# Reading a nanobody interface, substitution by substitution

The target was an outer membrane lipoprotein-sorting protein from Terrabacteria group bacterium ANGP1, possibly a single domain of it, and the binder was a nanobody of 112 residues. All structures and binding outcomes here came from computation, and none was measured.

Target sequence: MAAAAAMMVAVGLPGERAAAQVPSPDEIIARVSEASASISGIADAAFKLWIKKPVTERPNCVFSGTLRLDQGRQTLTVEERTAGTFCWAVNQYVVGRLFEASEPVGAFLSRFDLTVLGQKLVDDDRYYLVQGKARDPKNNPRGLIAWIDYDRGLVIDGTLQYGWGTIDAEQRYSLINGVWVLTEQVLHSAKFDATLDASYSNFRFASP

Starting nanobody: EVQLVESGGGLVQAGGSLRLSCVASGINISSSWLAWYRQPPGNERDWVATIGRRITAEADSVKGRFTVSRDNAKNTLYLQMNSLEPEDTATYYCWDITREIWGQGTLVTVSS

Modelled complex:
């Protein structure tokens, strides 16, 4: 849960190497790590989360507030939420934990044995499809699939594979103040029959 | 029970076209990462194409000739193969990457 919601922000570095060679897993991890480390200039942002379920016994939940970033640590403060016992529980046990347990994306990827399954040029960027299997079989998630913009070091789409099921992720980025910033994220879980939409806005950058 | 069943293979002359199908049962493929692989006689399996929720990617050797797609209502993955060459001769497999399930394969033979 927490790893799938992690904010991944990166700055692309064009023209890094001339060779048309498939990068090794270590090179992919290094590139994503380098890109995610460049977010140190972002101090905070506004967030809004929507949890959507089919009509059953559970209402939809909406949460909004402030996401603070301090030296790679993320703090999410919920300022408004949908009323009720269910959304209170979701806030306490899910939303409050999403970013506290987050780790840098490079460290997360290093827990897996990665294989490059395919590649594609998209708008002159090299994209790679990566499958990972957890090095420690006791760990969750046990596996992942990620569509990665290598030249910018961004994770675009992916799936986290847990023992209980999967979480699918779509991530959209915008260029703000020279930095590619995650602005929209859609997470889907068939197990929980639920979708979480996230948007991030009003980014504040640390003063020079 | 979860199964992937390929069909549509056969003998075709060079320059011809075939469409392969992979019908899934016991699972809903709409959110799966799905792939086509092929195994030429006496060789290892090679990646051909992958489809996710928003993206497709094809191997350079088939780019512009092969197109991967899916029909979520029919729970079916497709591979449209055009401008076939003898080098495309192989057993073609579908693979649900998310669940790590392989189909049984369908043979494509391209004659010169």
């Amino acid at each position: 849960m927490a790893a799938a919601a992690a904010m991944m922000v990166a700055v692309g570095l064009p023209g890094e190497r001339a060779a048309a060679q498939v990068p090794s897993p270590d090179e992919i991890i290094a590139r994503v790590s380098e890109a995610s480390a460049s977010i140190s200039g972002i101090a905070d942002a506004a967030f809004k989360l929507w949890i959507k379920k089919p009509v059953t016994e559970r209402p939809n939940c909406v949460f909004s507030g402030t996401l603070r970033l301090d030296q790679g640590r993320q703090t999410l403060t919920v300022e408004e939420r949908t009323a009720g016992t269910f959304c209170w529980a979701v806030n306490q046990y899910v939303v409050g934990r999403l970013f506290e347990a987050s780790e840098p994306v490079g460290a997360f990827l290093s827990r897996f044995d990665l294989t490059v399954l395919g590649q594609k040029l998209v708008d002159d960027d090299r994209y790679y499809l990566v499958q990972g299997k957890a090095r420690d079989p006791k760990n969750n998630p046990r596996g992942l699939i990620a569509w990665i913009d290598y030249d910018r070091g961004l994770v675009i789409d992916g799936t986290l594979q847990y023992g209980w099921g999967t979480i699918d992720a779509e991530q959209r980025y915008s260029l703000i103040n020279g930095v590619w910033v995650l602005t929209e994220q859609v997470l889907h879980s068939a197990k929980f029959d639920a979708t979480l939409d996230a948007s991030y806005s009003n980014f504040r950058f640390a003063s020079p | 029970e979860v199964q992937l069943v390929e069909s549509g293979g056969g003998l075709v002359q060079a320059g011809g076209s075939l469409r392969l199908s992979c019908v899934a049962s016991g699972i809903n493929i709409s959110s799966s990462w799905l792939a086509w692989y092929r195994q030429p006689p006496g060789n290892e399996r090679d990646w051909v194409a992958t489809i996710g929720r928003r993206i497709t990617a094809e191997a350079d050797s088939v780019k512009g000739r092969f197109t991967v797609s899916r029909d979520n209502a029919k729970n079916t993955l497709y591979l449209q193969m055009n401008s076939l060459e003898p080098e495309d001769t192989a057993t073609y497999y579908c693979w649900d990457i998310t669940r790590e399930i392989w189909g049984q394969g369908t043979l494509v033979t391209v004659s010169s």

Residues are numbered sequentially along each chain, not by an antibody scheme.

The starting design sat against the target's strands. In CDR1, Trp33 rested on target Leu129, Ile145 and Asp157 and hydrogen-bonded to target Thr159, while Ser31 bonded to target Asp168. In CDR2, Arg53 formed a salt bridge with target Glu170, and Arg54 with both Glu170 and Asp157. The binder's Ile55 and Ala57 lay against target Trp147, and its Thr50 against target Leu129. Framework Trp47 met target Gly118, and Ile97 of CDR3 met target Leu117 and Ile145.

A script chose the substitutions. Each mutant was built on, and compared with, the best design so far, called the current lead.

## 1. Glu58Ile

For target binding, Glu58Ile was predicted to be unfavorable. Glu58, in CDR2, had no persistent contact, and isoleucine only grazed target Gln119. A hydrophobic side chain with so little to bury against probably had little to offer. The starting design remained the current lead.

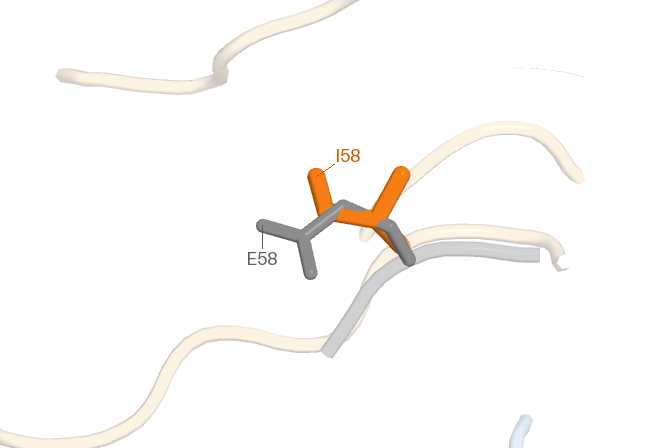
Glu58Ile, with no target residue near enough to draw; close-ups show old side chains in gray, new ones in orange and target residues in blue. These views use one predicted model apiece and draw its polar contacts as dashes; a bond that most other predictions lack is treated as absent in the text.

## 2. Ile55Val + Glu58Lys

The modelled affinity of Ile55Val + Glu58Lys probably sank below that of the current lead. Valine kept the contact with target Trp147 and added target Asp157, which the binder's Trp33 stopped touching. Lys58 brushed target Gln119 and Lys120, bringing two positive side chains close. Either the smaller hydrophobe or the reversed charge could have been responsible, and neither was kept.

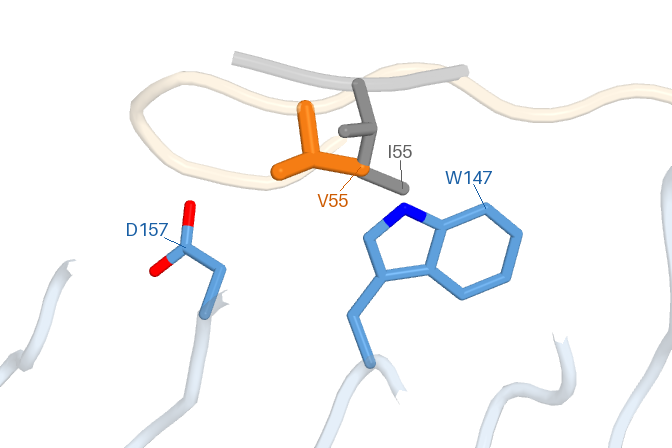
Ile55Val with target Trp147 and Asp157.

## 3. Thr98Lys

Thr98Lys greatly weakened predicted binding to the target. Thr98, in CDR3, had used its backbone to hydrogen-bond to target Gln161. The mutant could not be placed reliably, so its contacts were unknown. A long, charged side chain may have been hard to accommodate where the loop approached the target so closely. Threonine stayed.

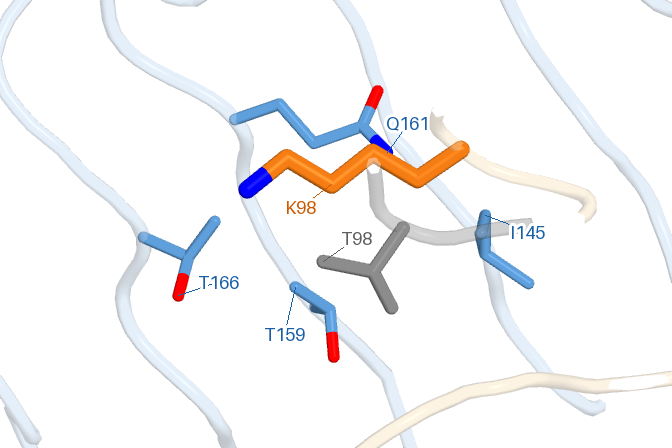
Thr98Lys with target Ile145, Thr159, Gln161 and Thr166.

## 4. Gly52Thr + Thr56Asp

The Gly52Thr + Thr56Asp mutant was computed to bind more strongly than the current lead. Asp56 kept the backbone hydrogen bond that threonine had made to target Lys120 and added a salt bridge to it. Thr52 lightly touched target Trp147 and Asp157, where glycine had made no steady contact. The binder's Trp33 also gained target Asp168 while losing Leu129 and its hydrogen bond to Thr159.

The new charge pair was a plausible source of the gain, although neither substitution was tested alone. Both were carried forward.

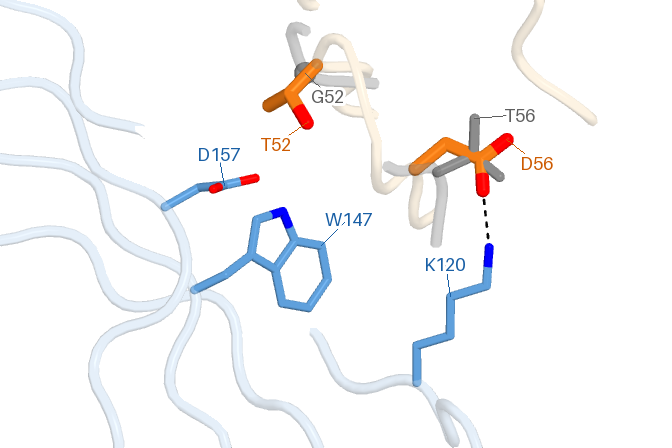
Gly52Thr + Thr56Asp with target Lys120, Trp147 and Asp157.

## 5. Ile55Ser + Ile97Met

Per the model, Ile55Ser + Ile97Met probably impaired recognition of the target severely. In the current lead, Ile55 lay against target Tyr127 and Trp147, and Ile97 against target Ile145. No trustworthy arrangement emerged for the mutant. Small, polar serine would cover those aromatic rings poorly, but the more flexible methionine may also have contributed. Both isoleucines stayed.

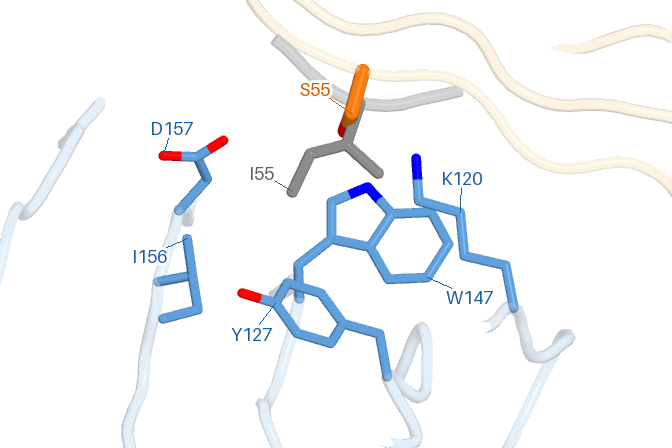
Ile55Ser with target Lys120, Tyr127, Trp147, Ile156 and Asp157.

## 6. Thr98Trp + Glu100Gln

The predicted binding verdict on Thr98Trp + Glu100Gln was much worse. By this stage Thr98 hydrogen-bonded to target Asp168 and, through its backbone, to target Thr166. Glu100, also in CDR3, formed a salt bridge with target Arg142 and leaned on Thr166. The mutant's position on the target was too uncertain to read. Tryptophan added bulk and glutamine removed a charge, either of which could have unsettled the loop. The pair was dropped.

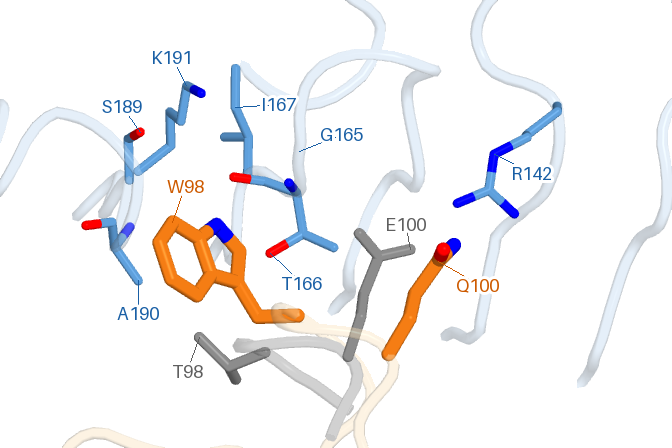
Thr98Trp + Glu100Gln laid onto the earlier design's pose, with target residues including Arg142, Gly165, Thr166 and Ala190.

## 7. Ser31Asn + Arg53Lys

Ser31Asn + Arg53Lys came out as favorable for modelled binding. Lys53 preserved arginine's salt bridge to target Glu170. Ser31 had by now only skimmed target Asp168 and His188, and asparagine skimmed Asp168 alone. The binder's Arg54 no longer packed against target Glu170. These small shifts did not explain the gain or show which substitution mattered. The mutant became the current lead.

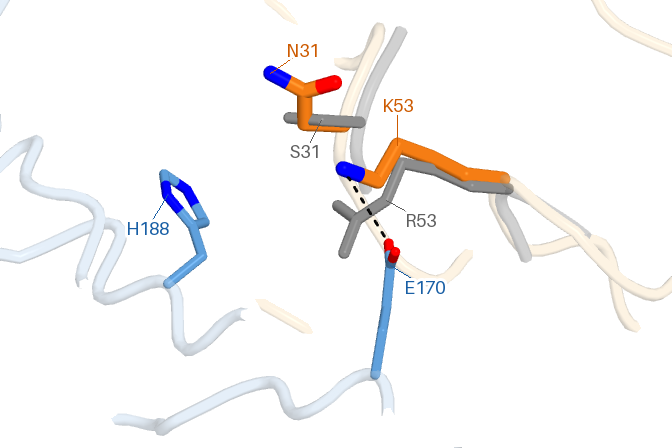
Ser31Asn + Arg53Lys with target Glu170 and His188.

## 8. Glu100Asp

With Glu100Asp, computed affinity probably fell below that of the current lead. Aspartate kept the charge but held neither target Arg142 nor Thr166, suggesting that a side chain one carbon shorter lacked the reach. The binder's Tyr37 gained a hydrogen bond to target Gln131, but its Arg54 lost those to the backbone of target Ile156 and Gln171. Glutamate was retained.

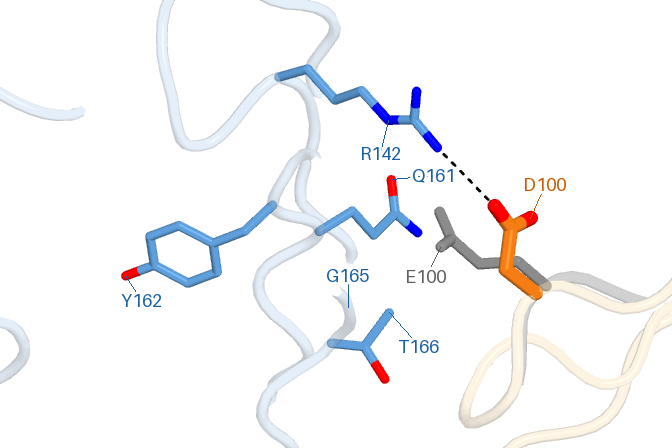
Glu100Asp with target Arg142, Gln161, Tyr162, Gly165 and Thr166.

## 9. Glu100Pro

Glu100Pro sharply weakened binding in the prediction. Proline also lost target Arg142 and Thr166, and farther away the binder's Trp33 released target Asp168 and its Trp47 released target Leu129. Proline restricts the backbone and has no amide hydrogen, so a distorted CDR3 may explain why it fared worse than aspartate. It was rejected.

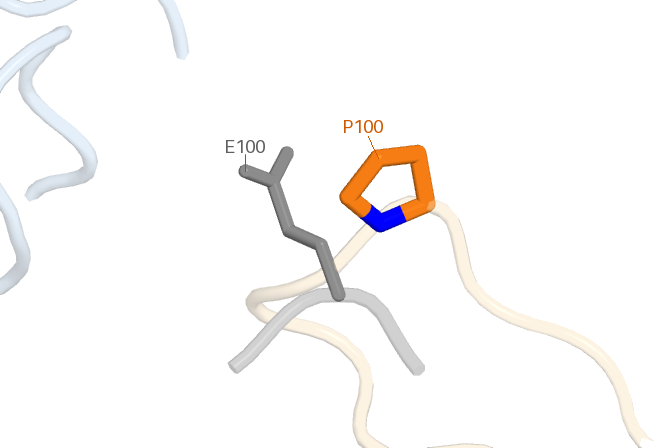
Glu100Pro, with the old binder laid onto the new pose and no target residue near enough to draw.

## 10. Thr50Ile + Thr52Ile

Predicted binding of Thr50Ile + Thr52Ile was weaker than that of the current lead. Ile50 met target Leu129, just as threonine had. Ile52 pressed against target Asp157, which Thr52 had scarcely reached, and the binder's Trp33 lost target Trp147. A larger nonpolar group beside a carboxylate may have been a poor match, though the two substitutions could not be separated. Both threonines stayed.

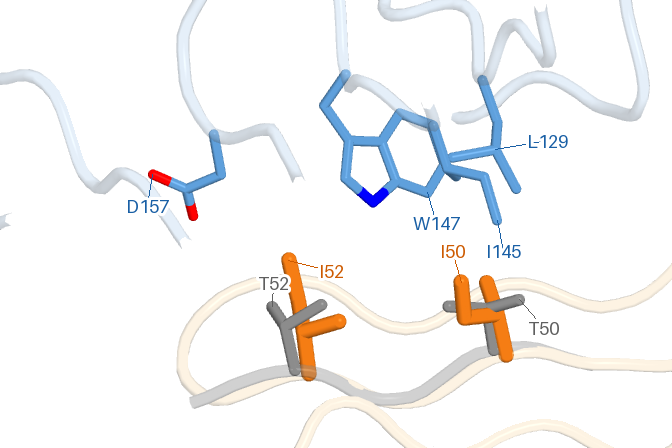
Thr50Ile + Thr52Ile with target Leu129, Ile145, Trp147 and Asp157.

## 11. Trp33Tyr

According to the model, Trp33Tyr probably did heavy damage to target recognition. Tryptophan had spanned target Ile145, Trp147, Asp157, Gly158, Thr159 and Asp168. Tyrosine gained target Leu129 and hydrogen bonds to Asp157 and the Gly158 backbone, but gave up Trp147 and Asp168. The salt bridge from binder Asp56 to target Lys120 also disappeared. New polar contacts apparently could not replace the broad indole ring, and tryptophan was kept.

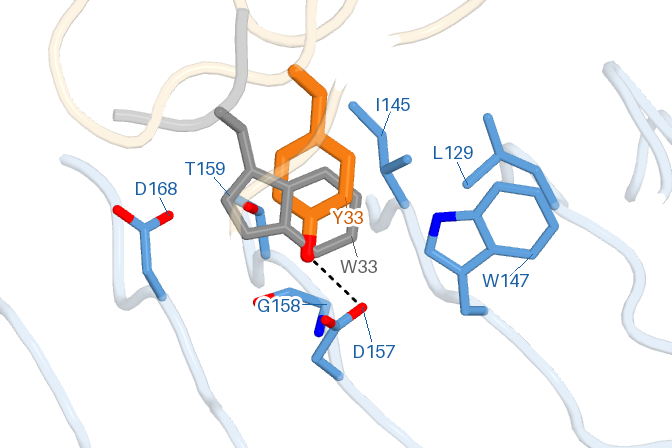
Trp33Tyr with target residues including Leu129, Ile145, Trp147, Asp157 and Gly158.

## 12. Trp33Ile + Arg99Met

For Trp33Ile + Arg99Met, the computed verdict on binding was far worse. Of tryptophan's partners, isoleucine kept only target Ile145. In CDR3, Arg99 had rested on target Ala190, whereas methionine found no lasting contact, and binder Thr98 lost its backbone bond to target Thr166. The result fitted a need for a large ring at position 33, although Met99 may have shared the cost. Neither was adopted.

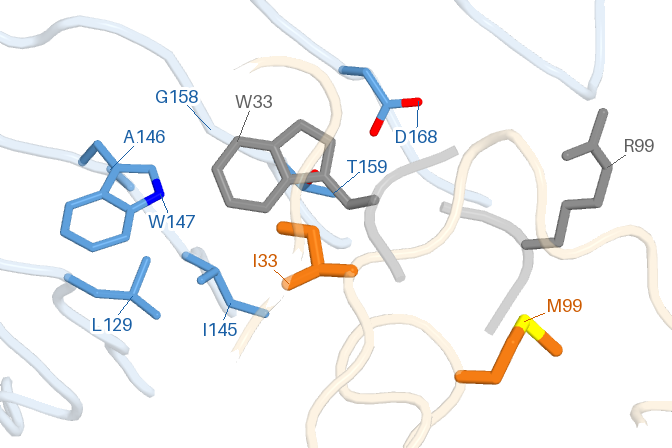
Trp33Ile + Arg99Met with target residues including Ile145, Trp147, Thr159 and Asp168.

## 13. Thr52Arg

Thr52Arg was modelled as strongly unfavorable for binding. Where threonine had just touched target Asp157, arginine reached target Asp168 and made a salt bridge with Glu170. However, the binder's Trp33 lost Asp168, and its Arg54 lost both hydrogen bonds to the target backbone. Since binder Lys53 already paired with Glu170 in the current lead, another long cation probably crowded an occupied site. Thr52 remained.

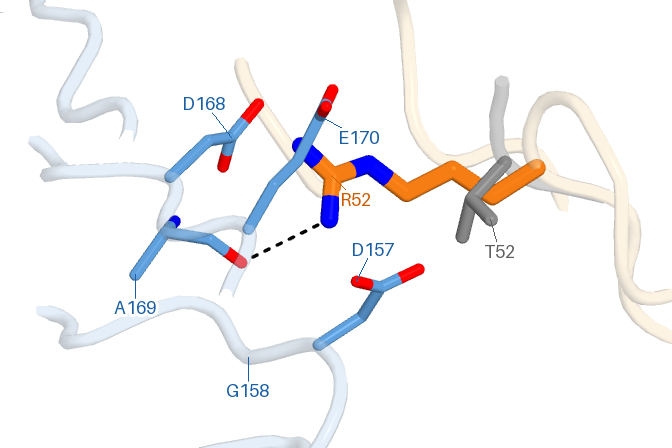
Thr52Arg with target Asp157, Gly158, Asp168, Ala169 and Glu170.

## 14. Glu100Tyr

The expected affinity of Glu100Tyr probably dropped below that of the current lead. Tyrosine made only glancing contact with target Gln161, giving up Arg142 and Thr166. Together with the aspartate result, this suggested that the position benefited from both negative charge and sufficient length. The current lead was unchanged.

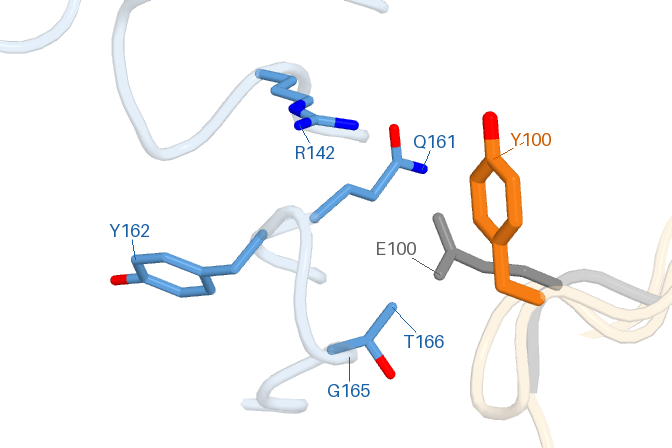
Glu100Tyr with target Arg142, Gln161, Tyr162, Gly165 and Thr166.

## 15. Ala57Tyr

Ala57Tyr weakened computed binding by a wide margin. Alanine had fitted against target Lys120 and Trp147. Tyrosine kept both and added target Gly118 and Gln119, hydrogen-bonding to the latter's backbone. Yet binder Trp47 lost target Gly118, and binder Thr50 lost target Leu129. The ring appeared to gain its contacts by displacing its neighbors, and alanine was retained.

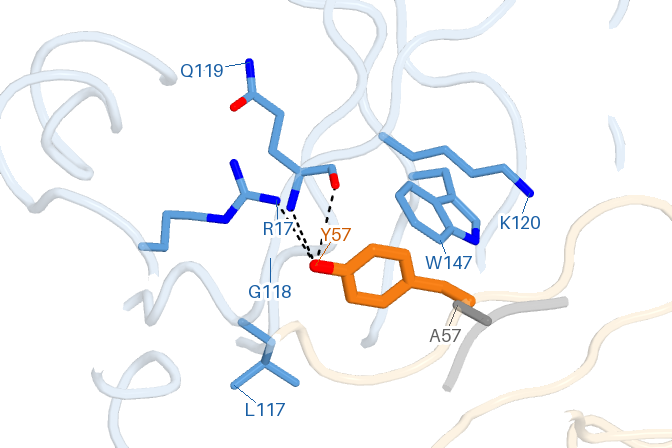
Ala57Tyr with target residues including Gly118, Gln119, Lys120 and Trp147.

## 16. Ile55Leu

The Ile55Leu mutant was predicted to bind more strongly than the current lead. Leucine lay against the same target rings, Tyr127 and Trp147, and binder Thr52 gained a hydrogen bond to Trp147. Some contacts were lost, including the backbone bond from binder Asp56 to target Lys120 and that of binder Arg99 with target Ala190. Moving the branch one carbon outward may have improved the fit, though the contacts alone did not establish this. Leu55 was carried forward.

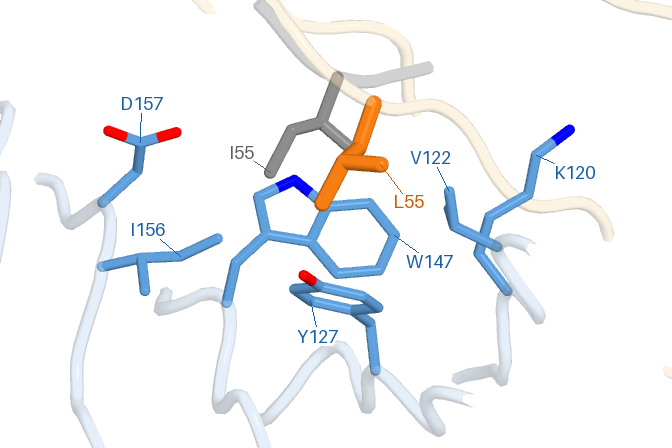
Ile55Leu with target residues including Val122, Tyr127, Trp147 and Ile156.

## 17. Trp33Val + Ile97Leu

In the model, Trp33Val + Ile97Leu probably impaired target recognition to a large degree. Valine only brushed target Ile145 and Thr159, leaving most of tryptophan's patch uncovered. Leu97 kept target Ile145 and added Thr159 and Gln161. Given the tyrosine result, losing the indole was the likelier cause, and leucine's own effect remained unknown. Neither was kept.

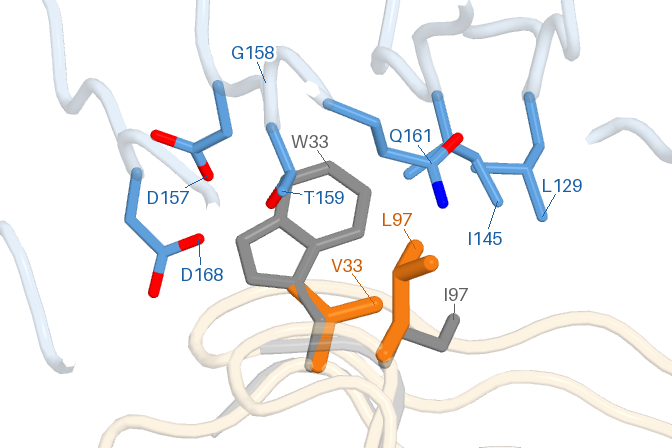
Trp33Val + Ile97Leu with target residues including Ile145, Asp157, Thr159 and Gln161.

## The resulting design

The best design overall was mutant 16, carrying Ser31Asn + Gly52Thr + Arg53Lys + Ile55Leu + Thr56Asp. Its predicted binding was far better than that of the start, and its interface was modelled with confidence.

Final nanobody: EVQLVESGGGLVQAGGSLRLSCVASGINISNSWLAWYRQPPGNERDWVATITKRLDAEADSVKGRFTVSRDNAKNTLYLQMNSLEPEDTATYYCWDITREIWGQGTLVTVSS

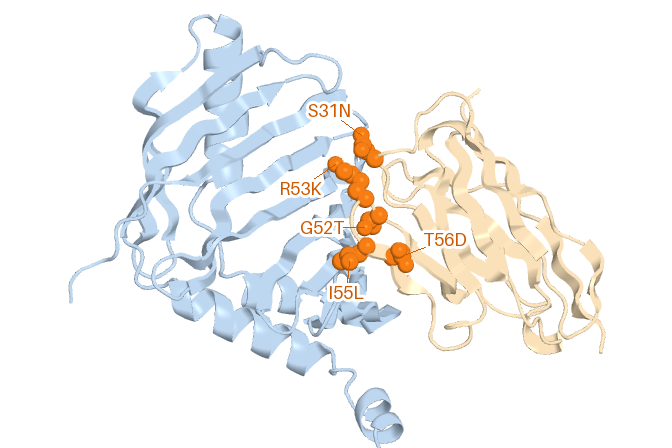
The whole final complex, with the target in pale blue, the binder in pale orange and the side chains that differ from the start as orange spheres.

## What the predictions favored

At the center, the predictions favored tryptophan at binder position 33, spread across target Ile145 to Trp147 and Asp157 to Thr159. Around it, binder Leu55 covered target Tyr127 and Trp147, Ile97 met target Ile145, and Trp47 and Thr50 met target Leu129. Compact residues suited binder positions 52 and 57, with threonine hydrogen-bonding to target Trp147 and alanine fitting against it.

The best design also matched the target's charges: binder Lys53 with Glu170, Arg54 with Asp157, and Asp56 with Lys120. In CDR3, the predictions preferred Thr98, bonded to target Thr166 and Asp168. Glu100 outperformed every replacement, although in the final model it rested on target Thr166 without its earlier salt bridge to Arg142.

The changes to avoid were a smaller side chain at binder position 33, long or bulky ones at 52, 57 and 98, proline at 100, and possibly a small polar residue at 55. Extra contacts at one position did not improve predicted binding when they came at the expense of established ones nearby.